The target was imidazoleglycerol-phosphate dehydratase, an enzyme of histidine biosynthesis, from Candidatus Vidania fulgoroideae. The site was a β-sheet face bearing exposed aromatic and aliphatic side chains, bordered by loops with charged residues.

Target sequence: MKKDFYLERKTLESNIKIRINTSHHTHFIKINSGIKAFDHMLYQTAYHGNISIKVNCIGDLMVDTHHTIEDTGIVIGKLLKKIFHYKKTRFTSAYVAMDEALTRIVVDISGRSFFNYNLKDSNSDINGISINKTIEFLKALVRQAQITLHLSNYGSNNHHIIESIFKCLGIIIKKSLKLKRKFNYSTKYD

Starting binder, a 125-residue nanobody: QVQLQESGGGLVQAGGSLRLSCAASGRTFSLELMGWFRKAPGKEREFVAAILLSDGITYYADSVKGRFAFSRDNAKNTVYLQMNSLKPEDTAVYYCVAFRRPSESDSPDSPLDYWGQGTQVTVSS

Predicted starting complex, target first:
């Protein structure tokens, strides 16, 4: 079973390198997209997905963070298509509550790209991430991974909404592959 | 294919209690989550409480934590919301919701959720 997946995507505007490792013995999450809030969200996906990930985005950050987020979605989607070849289950759901918000993501690893969502549009952009940029990320991811994805969110705080989505994505990956919890040792020495 | 029937709403004084129930009938074997949402006039529908049917994990909105208690009767596919220490701000129509897992026979547009017709809770001061 293949456990290490790497893709580099080079365009005129950016160079994006992503490595994903699904082994429960591998313990790295190193994300440098140039967008701190987006790094935090991808961290949630990796942590809750029980995967190791390295993301490095080099290029055109000063022009538009929208391109970086969308292109990262393309690369992650392409990697997920390869990773889901090893799926243990075709149908998966995940639920995350964050205070007033409840998010559900349901995935069918169908070989067909379809994205359904009920998010309200919001251009409110705090620290480089927004509802609209998250929608564009998911559109790119779903298209490249060739999955059917349903997203339902019932919340009002944009941070809670966005973070719960990325946590759900992690749980979907973990459940689809039945990935074991990664062991972390305590660094507290007394 | 799933019908949800709420009951237990009504008028109550602030500080009082109500118990809502929601019974699911029909093809209930595919349900993954049952819960409660509420809608007050002029507000968006908001999450109140839910339970994952596979492992019994419960979730509560912060505004109701410690005052509302979610429980279920697995044999009857019925969930309950015990609402204590009610406030005027809890006044809303309360909707039961059930979410099902998708199946291979679903089209991309197939709905995955079922909603009750709602029961009115009114808390007077």
């Amino acid at each position: 079973m293949k456990k290490d997946f790497y893709l580099e995507r080079k365009t005129l505007e950016s160079n994006i390198k992503i490595r994903i490792n699904t082994s429960h013995h591998t313990h790295f999450i190193k994300i440098n997209s140039g967008i701190k809030a987006f790094d935090h969200m991808l961290y949630q996906t990796a942590y809750h997905g029980n995967i190791s990930i390295k993301v490095n985005c080099i290029g055109d950050l000063m022009v538009d963070t929208h391109h970086t987020i969308e292109d990262t979605g393309i690369v992650i989607g392409k990697l997920l298509k390869k990773i889901f070849h090893y799926k243990k289950t075709r149908f998966t759901s995940a639920y995350v509550a964050m205070d007033e918000a409840l998010t559900r993501i349901v995935v069918d690893i169908s070989g067909r790209s379809f994205f359904n969502y009920n998010l309200k549009d919001s251009n409110s952009d705090i620290n480089g991430i927004s509802i609209n940029k998250t929608i564009e990320f998911l559109k790119a991811l779903v298209r490249q991974a060739q999955i059917t994805l349903h997203l339902s969110n019932y919340g009002s705080n944009n941070h809670h909404i966005i973070e719960s989505i990325f946590k759900c994505l992690g749980i979907i990956i973990k459940k689809s592959l039945k990935l074991k919890r990664k062991f972390n040792y305590s660094t507290k020495y007394d | 294919q799933v019908q949800l029937q709420e009951s237990g709403g009504g008028l109550v004084q602030a500080g009082g209690s109500l118990r809502l129930s929601c019974a699911a009938s029909g093809r209930t074997f595919s349900l993954e989550l049952m819960g409660w949402f509420r809608k007050a006039p002029g507000k968006e529908r908001e999450f109140v409480a839910a339970i994952l049917l596979s492992d019994g994990i419960t979730y509560y909105a912060d505004s109701v934590k410690g005052r509302f208690a979610f429980s279920r009767d697995n044999a009857k596919n019925t969930v309950y919301l015990q609402m204590n220490s009610l406030k005027p701000e809890d006044t809303a129509v309360y909707y039961c919701v059930a979410f099902r897992r998708p199946s291979e026979s679903d089209s991309p547009d197939s709905p995955l959720d079922y909603w009750g017709q709602g029961t009115q809770v009114t808390v007077s001061s």

All structures and changes in binding were computed, not measured in the laboratory. Numbering ran sequentially along each chain, without an antibody scheme, and all changes were made in the binder. The starting design, which met the target through all three complementarity-determining regions (CDRs) and part of its framework, served as the current lead at the outset.

Trial 1 combined Leu33→Tyr in CDR1 with Asp113→Glu in CDR3. Next to the current lead, the variant was predicted to bind worse. Leu33 had rested against target Tyr95, while Asp113 had only grazed target Arg104 and Tyr154. The variant could not be placed reliably, so its contacts were unknown. A bulky ring at position 33 may have crowded the target tyrosine.

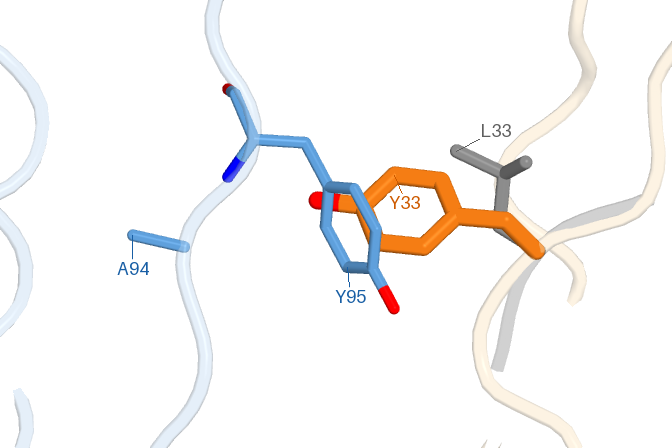
Leu33→Tyr is overlaid on the lead's pose near target Ala94 and Tyr95, with the old side chain gray, the new one orange and target residues blue. Only one of the repeated predictions is pictured each time, with dashes for its possible hydrogen bonds; the text follows the consensus of the predictions, so the two can differ.

Trial 2 paired Glu32→Met in CDR1 with Glu104→Asp in CDR3. Computed scoring placed the pair below the current lead. Glu32 had hydrogen-bonded to target Ser93 and Tyr95, and Glu104 had lain against target Phe91 while forming a salt bridge with target Arg90. No dependable pose emerged, but methionine lacks the hydrogen-bonding carboxylate, and the shorter aspartate may have reached its partners less easily.

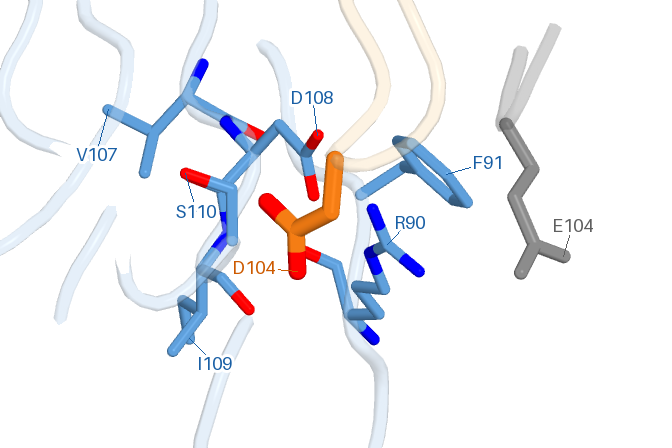
Glu104→Asp is overlaid on the lead's pose, with target residues including Arg90 and Phe91.

Trial 3 introduced Glu32→Trp with the CDR3 changes Pro108→Gly and Leu112→Phe. By the model's reckoning, this was a weaker binder than the current lead. Pro108 had contacted target Phe114, and Leu112 target Val106 and His150, with their backbones hydrogen-bonded to target His150 and Arg104, respectively. The new arrangement was uncertain. Glycine may have loosened the loop, or the larger aromatic groups may have fitted poorly.

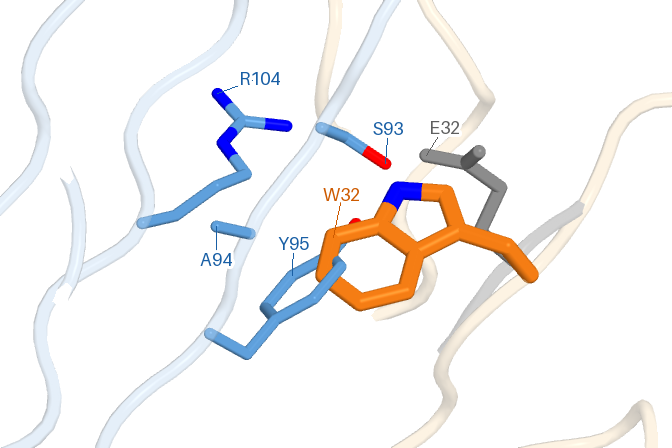
Glu32→Trp is superimposed on the lead's pose beside target Ser93, Tyr95 and Arg104.

Trial 4 made Leu33→Asp, Tyr59→Ser in CDR2 and Phe99→Tyr in CDR3. With these in place, predicted binding fell. Leu33 and Phe99 had shared target Tyr95, Phe99 had also met target Arg104 and Tyr154, and Tyr59 had covered target Ala97. The variant had no reliable pose. A charge beside the target ring and lost nonpolar surface at position 59 were both plausible costs.

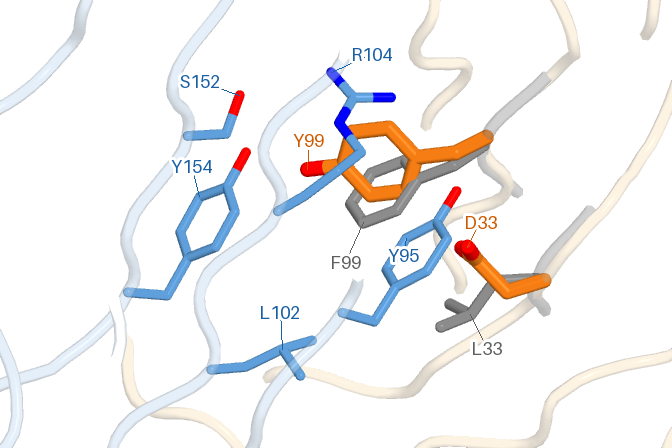
Phe99→Tyr and Leu33→Asp are overlaid on the lead's pose near target Tyr95, Leu102, Arg104 and Tyr154.

Trial 5 joined Leu33→Ile to Pro102→Ile in CDR3. Compared with the current lead, the variant was expected to bind less well. Pro102 had nestled against target Phe91 and Val106, and Leu33 against target Tyr95; the new contacts could not be established. Both positions stayed hydrophobic, suggesting that side-chain shape or proline's restraint of the backbone mattered.

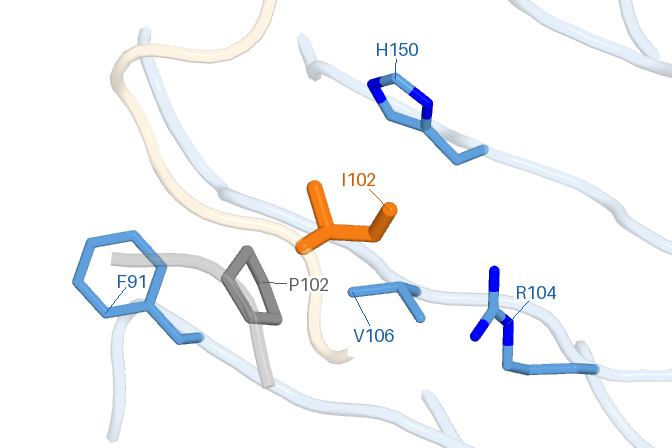
Pro102→Ile is shown with target Phe91, Arg104, Val106 and His150.

Trial 6 tested Leu52→Phe in CDR2 with Phe99→Val. Scoring of the modelled variant put it below the current lead. Both original residues had leaned on target Tyr95, and neither replacement could be located with confidence. Valine probably could not span the surface that Phe99 had covered, out to target Tyr154, while phenylalanine may have been too large at position 52.

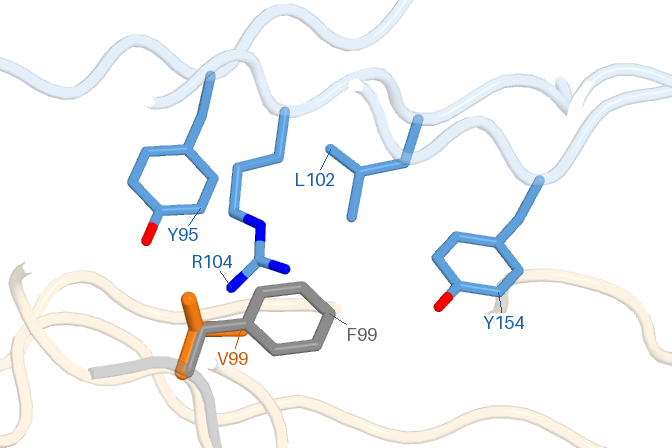
Phe99→Val is laid onto the lead's pose among target Tyr95, Leu102, Arg104 and Tyr154.

Trial 7 combined Glu32→Met with Ser103→Ile and Pro108→Val in CDR3. The model judged the variant a weaker binder than the current lead. Ser103 had only brushed target Phe91, whereas Glu32 had supplied hydrogen bonds and Pro108 had sat against target Phe114. Losing those firmer contacts was a possible cause, although no trustworthy pose was available to confirm it.

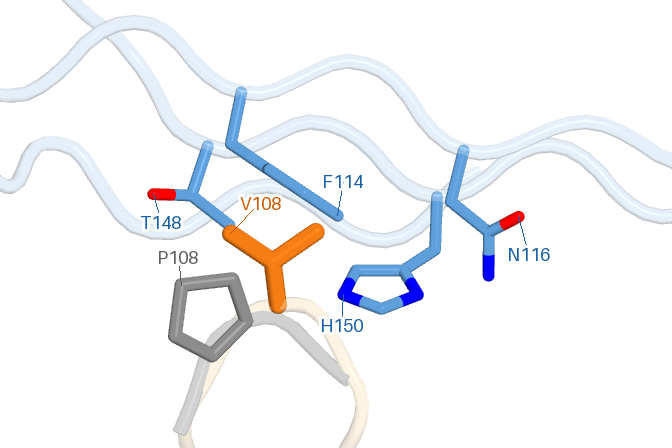
Pro108→Val is overlaid on the lead's pose near target Phe114, Asn116, Thr148 and His150.

Trial 8 paired Leu33→Ile with Ser103→His. With both present, computed binding dropped. The variant's placement was unresolved. Isoleucine branches closer to the backbone than leucine and may have met target Tyr95 less snugly, or histidine may have been too large where serine had skirted target Phe91.

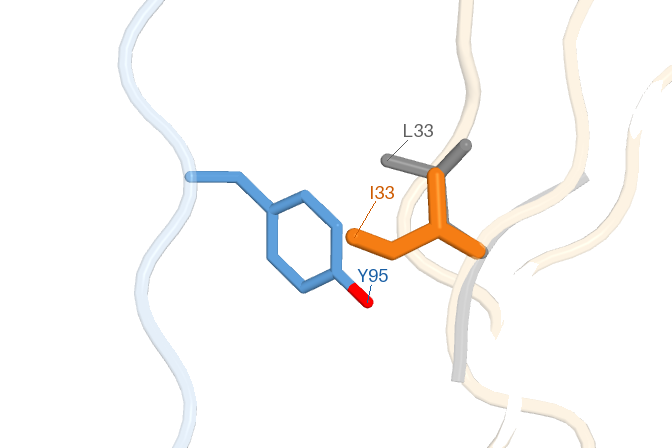
Leu33→Ile is superimposed on the lead's pose beside target Tyr95.

Trial 9 introduced Tyr59→Asp and Phe99→Glu. Next to the current lead, this variant was predicted to bind worse. The original rings had covered target Ala97, Tyr95 and Tyr154, and no credible pose was obtained without them. Carboxylates are costly to remove from water and probably suited this largely nonpolar patch poorly, despite the nearby positive charge of target Arg104.

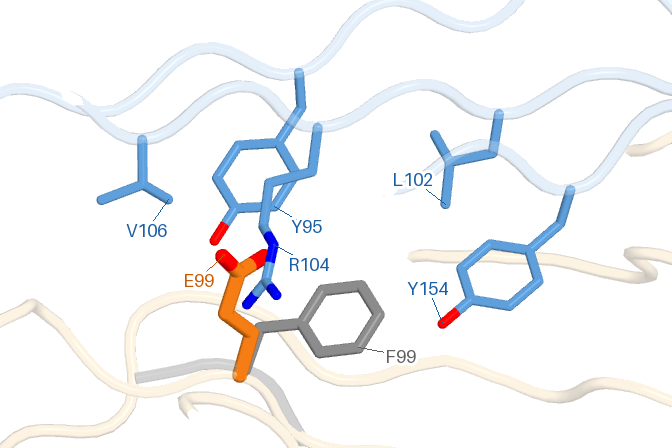
Phe99→Glu is overlaid on the lead's pose near target Tyr95, Leu102, Arg104 and Tyr154.

Trial 10 made Phe99→Tyr and Pro102→Tyr. Computed scoring ranked the variant beneath the current lead. Its contacts remained undetermined. Position 99 gained only a hydroxyl, whereas position 102 exchanged a compact ring against target Phe91 and Val106 for a much larger side chain. The latter seemed the likelier disturbance, but the changes were not separated.

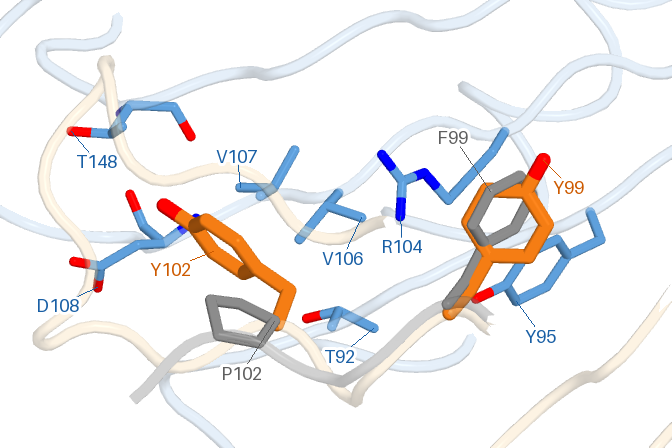
Phe99→Tyr and Pro102→Tyr are laid onto the lead's pose, with target residues including Tyr95, Arg104 and Val106.

Trial 11 combined Leu52→Asn with Glu104→Gln. By the model's estimate, the variant bound more weakly than the current lead, which therefore remained the starting design. Asparagine put a polar group where leucine had met target Tyr95, and glutamine removed the charge that had paired with target Arg90. Either could have contributed, and the pose was too uncertain to distinguish them.

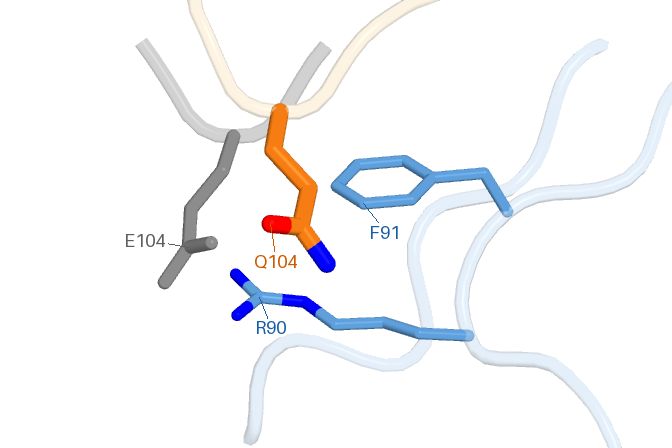
Glu104→Gln is shown with target Arg90 and Phe91.

Trial 12 introduced Asp109→Ser and Leu112→Tyr, both in CDR3. With these in place, predicted binding rose. Position 109 stayed in marginal contact with target Phe114. Tyr112 kept the backbone hydrogen bond to target Arg104 and the contact with target His150, but lay against that arginine instead of target Val106. The salt bridge from binder Glu104 to target Arg90 was lost. An aromatic ring beside arginine, or removal of a charge near phenylalanine, may have outweighed that loss. The variant became the current lead.

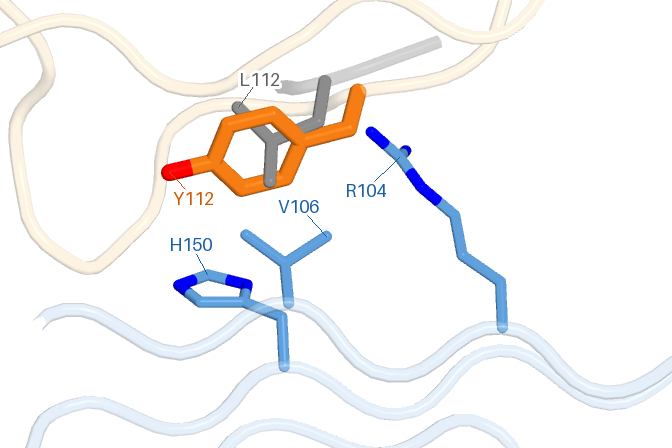
Leu112→Tyr is shown with target Arg104, Val106 and His150.

Trial 13 made Phe99→Tyr, Arg101→Leu and the reversion Tyr112→Leu, all in CDR3. Relative to the current lead, the variant was predicted to bind better. Tyr99 kept contact with target Tyr95 and Arg104 but gave up target Leu102 and Tyr154. Arg101 had lacked a steady partner, whereas Leu101 lightly touched target Thr92, Ser93, Arg104 and Val106. Leu112 returned to target Val106, though without its backbone hydrogen bond. Binder Glu104 regained its salt bridge, and binder Asp113 lost a hydrogen bond to target Tyr154. Removing a positive charge near target Arg104 may have helped, but no change was isolated. All three were carried forward, along with Ser109.

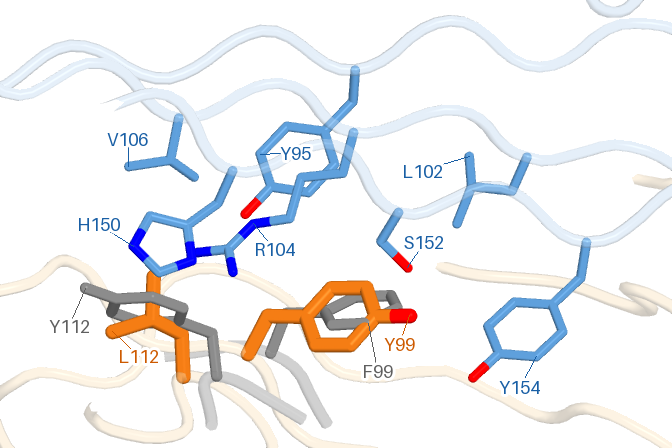
Phe99→Tyr and Tyr112→Leu are shown with target residues including Tyr95, Arg104, Val106 and His150.

Trial 14 paired Ile57→Asn with Tyr59→Thr in CDR2. Computed scoring placed the pair above the current lead. Ile57 had made no lasting contact, and Asn57 just reached target Tyr95. Thr59 only skimmed that tyrosine and target Ala97, which Tyr59 had covered. Framework Glu44 gained contact with target Ser156, while binder Glu32 and Leu52 drew away from target Tyr95, Glu32 losing its hydrogen bond there. These contacts did not readily explain the improvement. Both changes were kept.

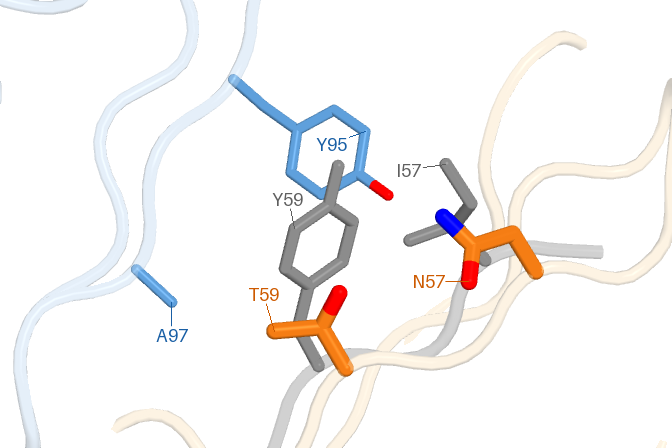
Tyr59→Thr and Ile57→Asn are shown with target Tyr95 and Ala97.

Trial 15 combined Leu52→Val with Asp113→Glu. By the model's reckoning, this was a stronger binder than the current lead. Val52 settled against target Tyr95, which Leu52 had by then scarcely touched. Glu113 hydrogen-bonded to target Ser152 and Tyr154 and lay along the latter's ring, where aspartate had made only glancing contact. Binder Tyr99 also gained contact with target Leu102. Glutamate's extra methylene plausibly supplied the reach to the target hydroxyls. The same change had accompanied a predicted loss in trial 1, so any benefit appeared to depend on the accompanying residues. This variant became the current lead.

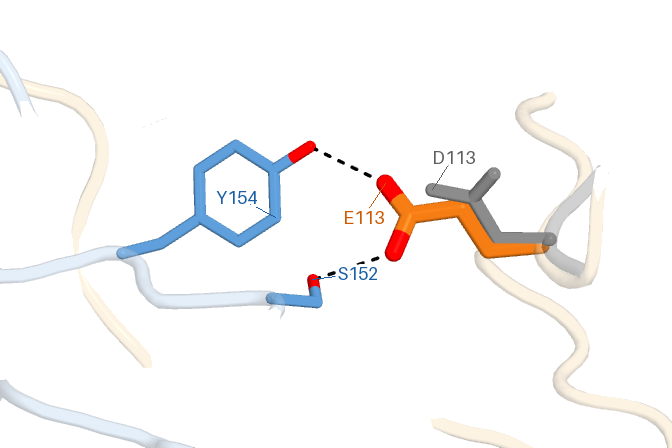
Asp113→Glu is shown with target Ser152 and Tyr154.

Trial 16 tested Leu33→His with Pro108→Ile. With these changes, predicted binding fell sharply. Leu33 had still rested on target Tyr95, and Pro108 on target Phe114, with a backbone hydrogen bond to target His150. The variant could not be positioned reliably. A more polar ring at position 33, or loss of proline's constraint on CDR3, may have undone those contacts.

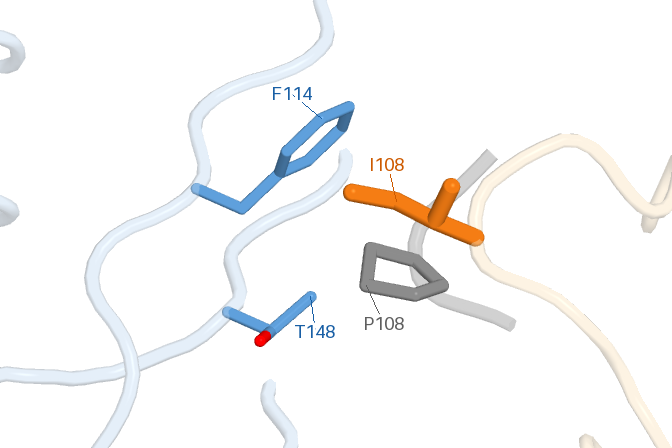
Pro108→Ile is overlaid on the lead's pose near target Phe114 and Thr148.

Trial 17 restored starting residues through Asn57→Ile, Thr59→Tyr and Tyr99→Phe. Next to the current lead, the variant was predicted to bind far worse. Position 57 had no steady contact in either form, Tyr59 again covered target Ala97, and Phe99 traded target Leu102 for target Tyr95 while staying against target Arg104. Binder Glu32 and Leu112 recovered their hydrogen bonds to target Tyr95 and Arg104, respectively, but binder Val52 lost its hold on that tyrosine. The contacts did not account for so large a decline, and showed that added hydrogen bonds need not mean a better design.

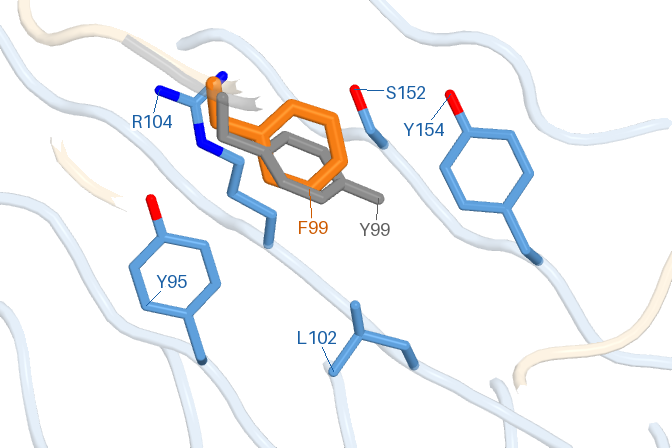
Tyr99→Phe is shown with target Tyr95, Leu102, Arg104, Ser152 and Tyr154.

Trial 18 joined Leu33→Ser to Arg100→Gly in CDR3. Computed scoring put the variant far below the current lead. Leu33 had contacted target Tyr95, and the backbone of Arg100 had hydrogen-bonded to target Arg104. No dependable pose was found. Serine probably offered too little nonpolar surface, and glycine, although capable of the same backbone bond, may have made the loop too mobile to hold it.

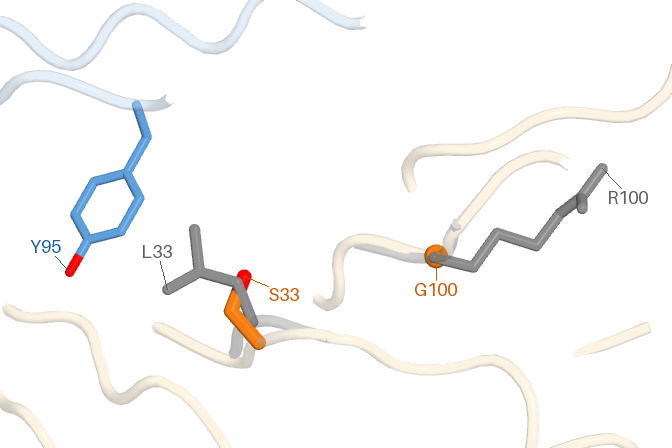
Leu33→Ser and Arg100→Gly are superimposed on the lead's pose beside target Tyr95.

The best design was that of trial 15, which had a confidently modelled interface and was predicted to bind far better than the start. It carried Leu52→Val, Ile57→Asn, Tyr59→Thr, Phe99→Tyr, Arg101→Leu, Asp109→Ser and Asp113→Glu.

Final sequence: QVQLQESGGGLVQAGGSLRLSCAASGRTFSLELMGWFRKAPGKEREFVAAIVLSDGNTTYADSVKGRFAFSRDNAKNTVYLQMNSLKPEDTAVYYCVAYRLPSESDSPSSPLEYWGQGTQVTVSS

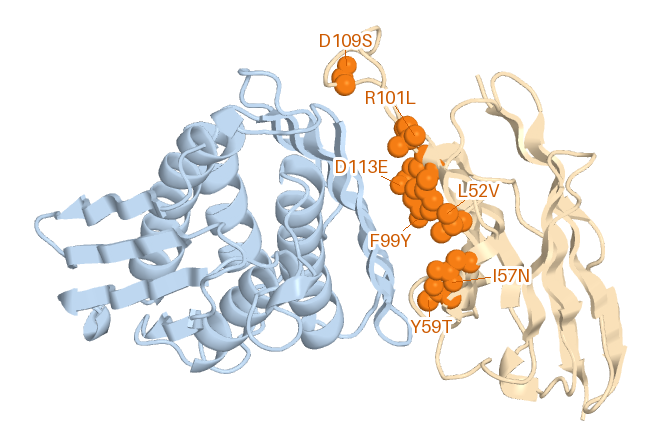
The whole final complex is shown with the target pale blue, the binder pale orange and side chains that differ from the start as orange spheres.

Overall, the predictions favored a binder that covered the sheet with closely fitted nonpolar groups: Leu33 and Val52 on target Tyr95, the ring of Tyr99 on target Leu102 and Arg104, and Leu112 on target Val106 and His150. They favored keeping the CDR3 prolines, Pro102 against target Phe91 and Val106 and Pro108 against target Phe114. Framework Phe37, Phe47 and Trp115, never varied, extended this cover around target Leu102 and Tyr154. The favored polar contacts joined binder Glu113 to target Ser152 and Tyr154, Glu32 to target Ser93 and Arg104, the Arg100 backbone to target Arg104, and Glu44 to target Lys120. At the margins, the preferred design had small, neutral polar residues at binder positions 57, 59 and 109, and leucine at 101.

The predictions disfavored every variant that replaced binder Glu32, Leu33, Pro102 or Pro108, as well as those with a small or acidic residue at 99, phenylalanine or asparagine at 52, aspartate or glutamine at 104, bulk at 103, or glycine at 100. Because changes always came in groups, these preferences were firmer for the combinations than for any single position.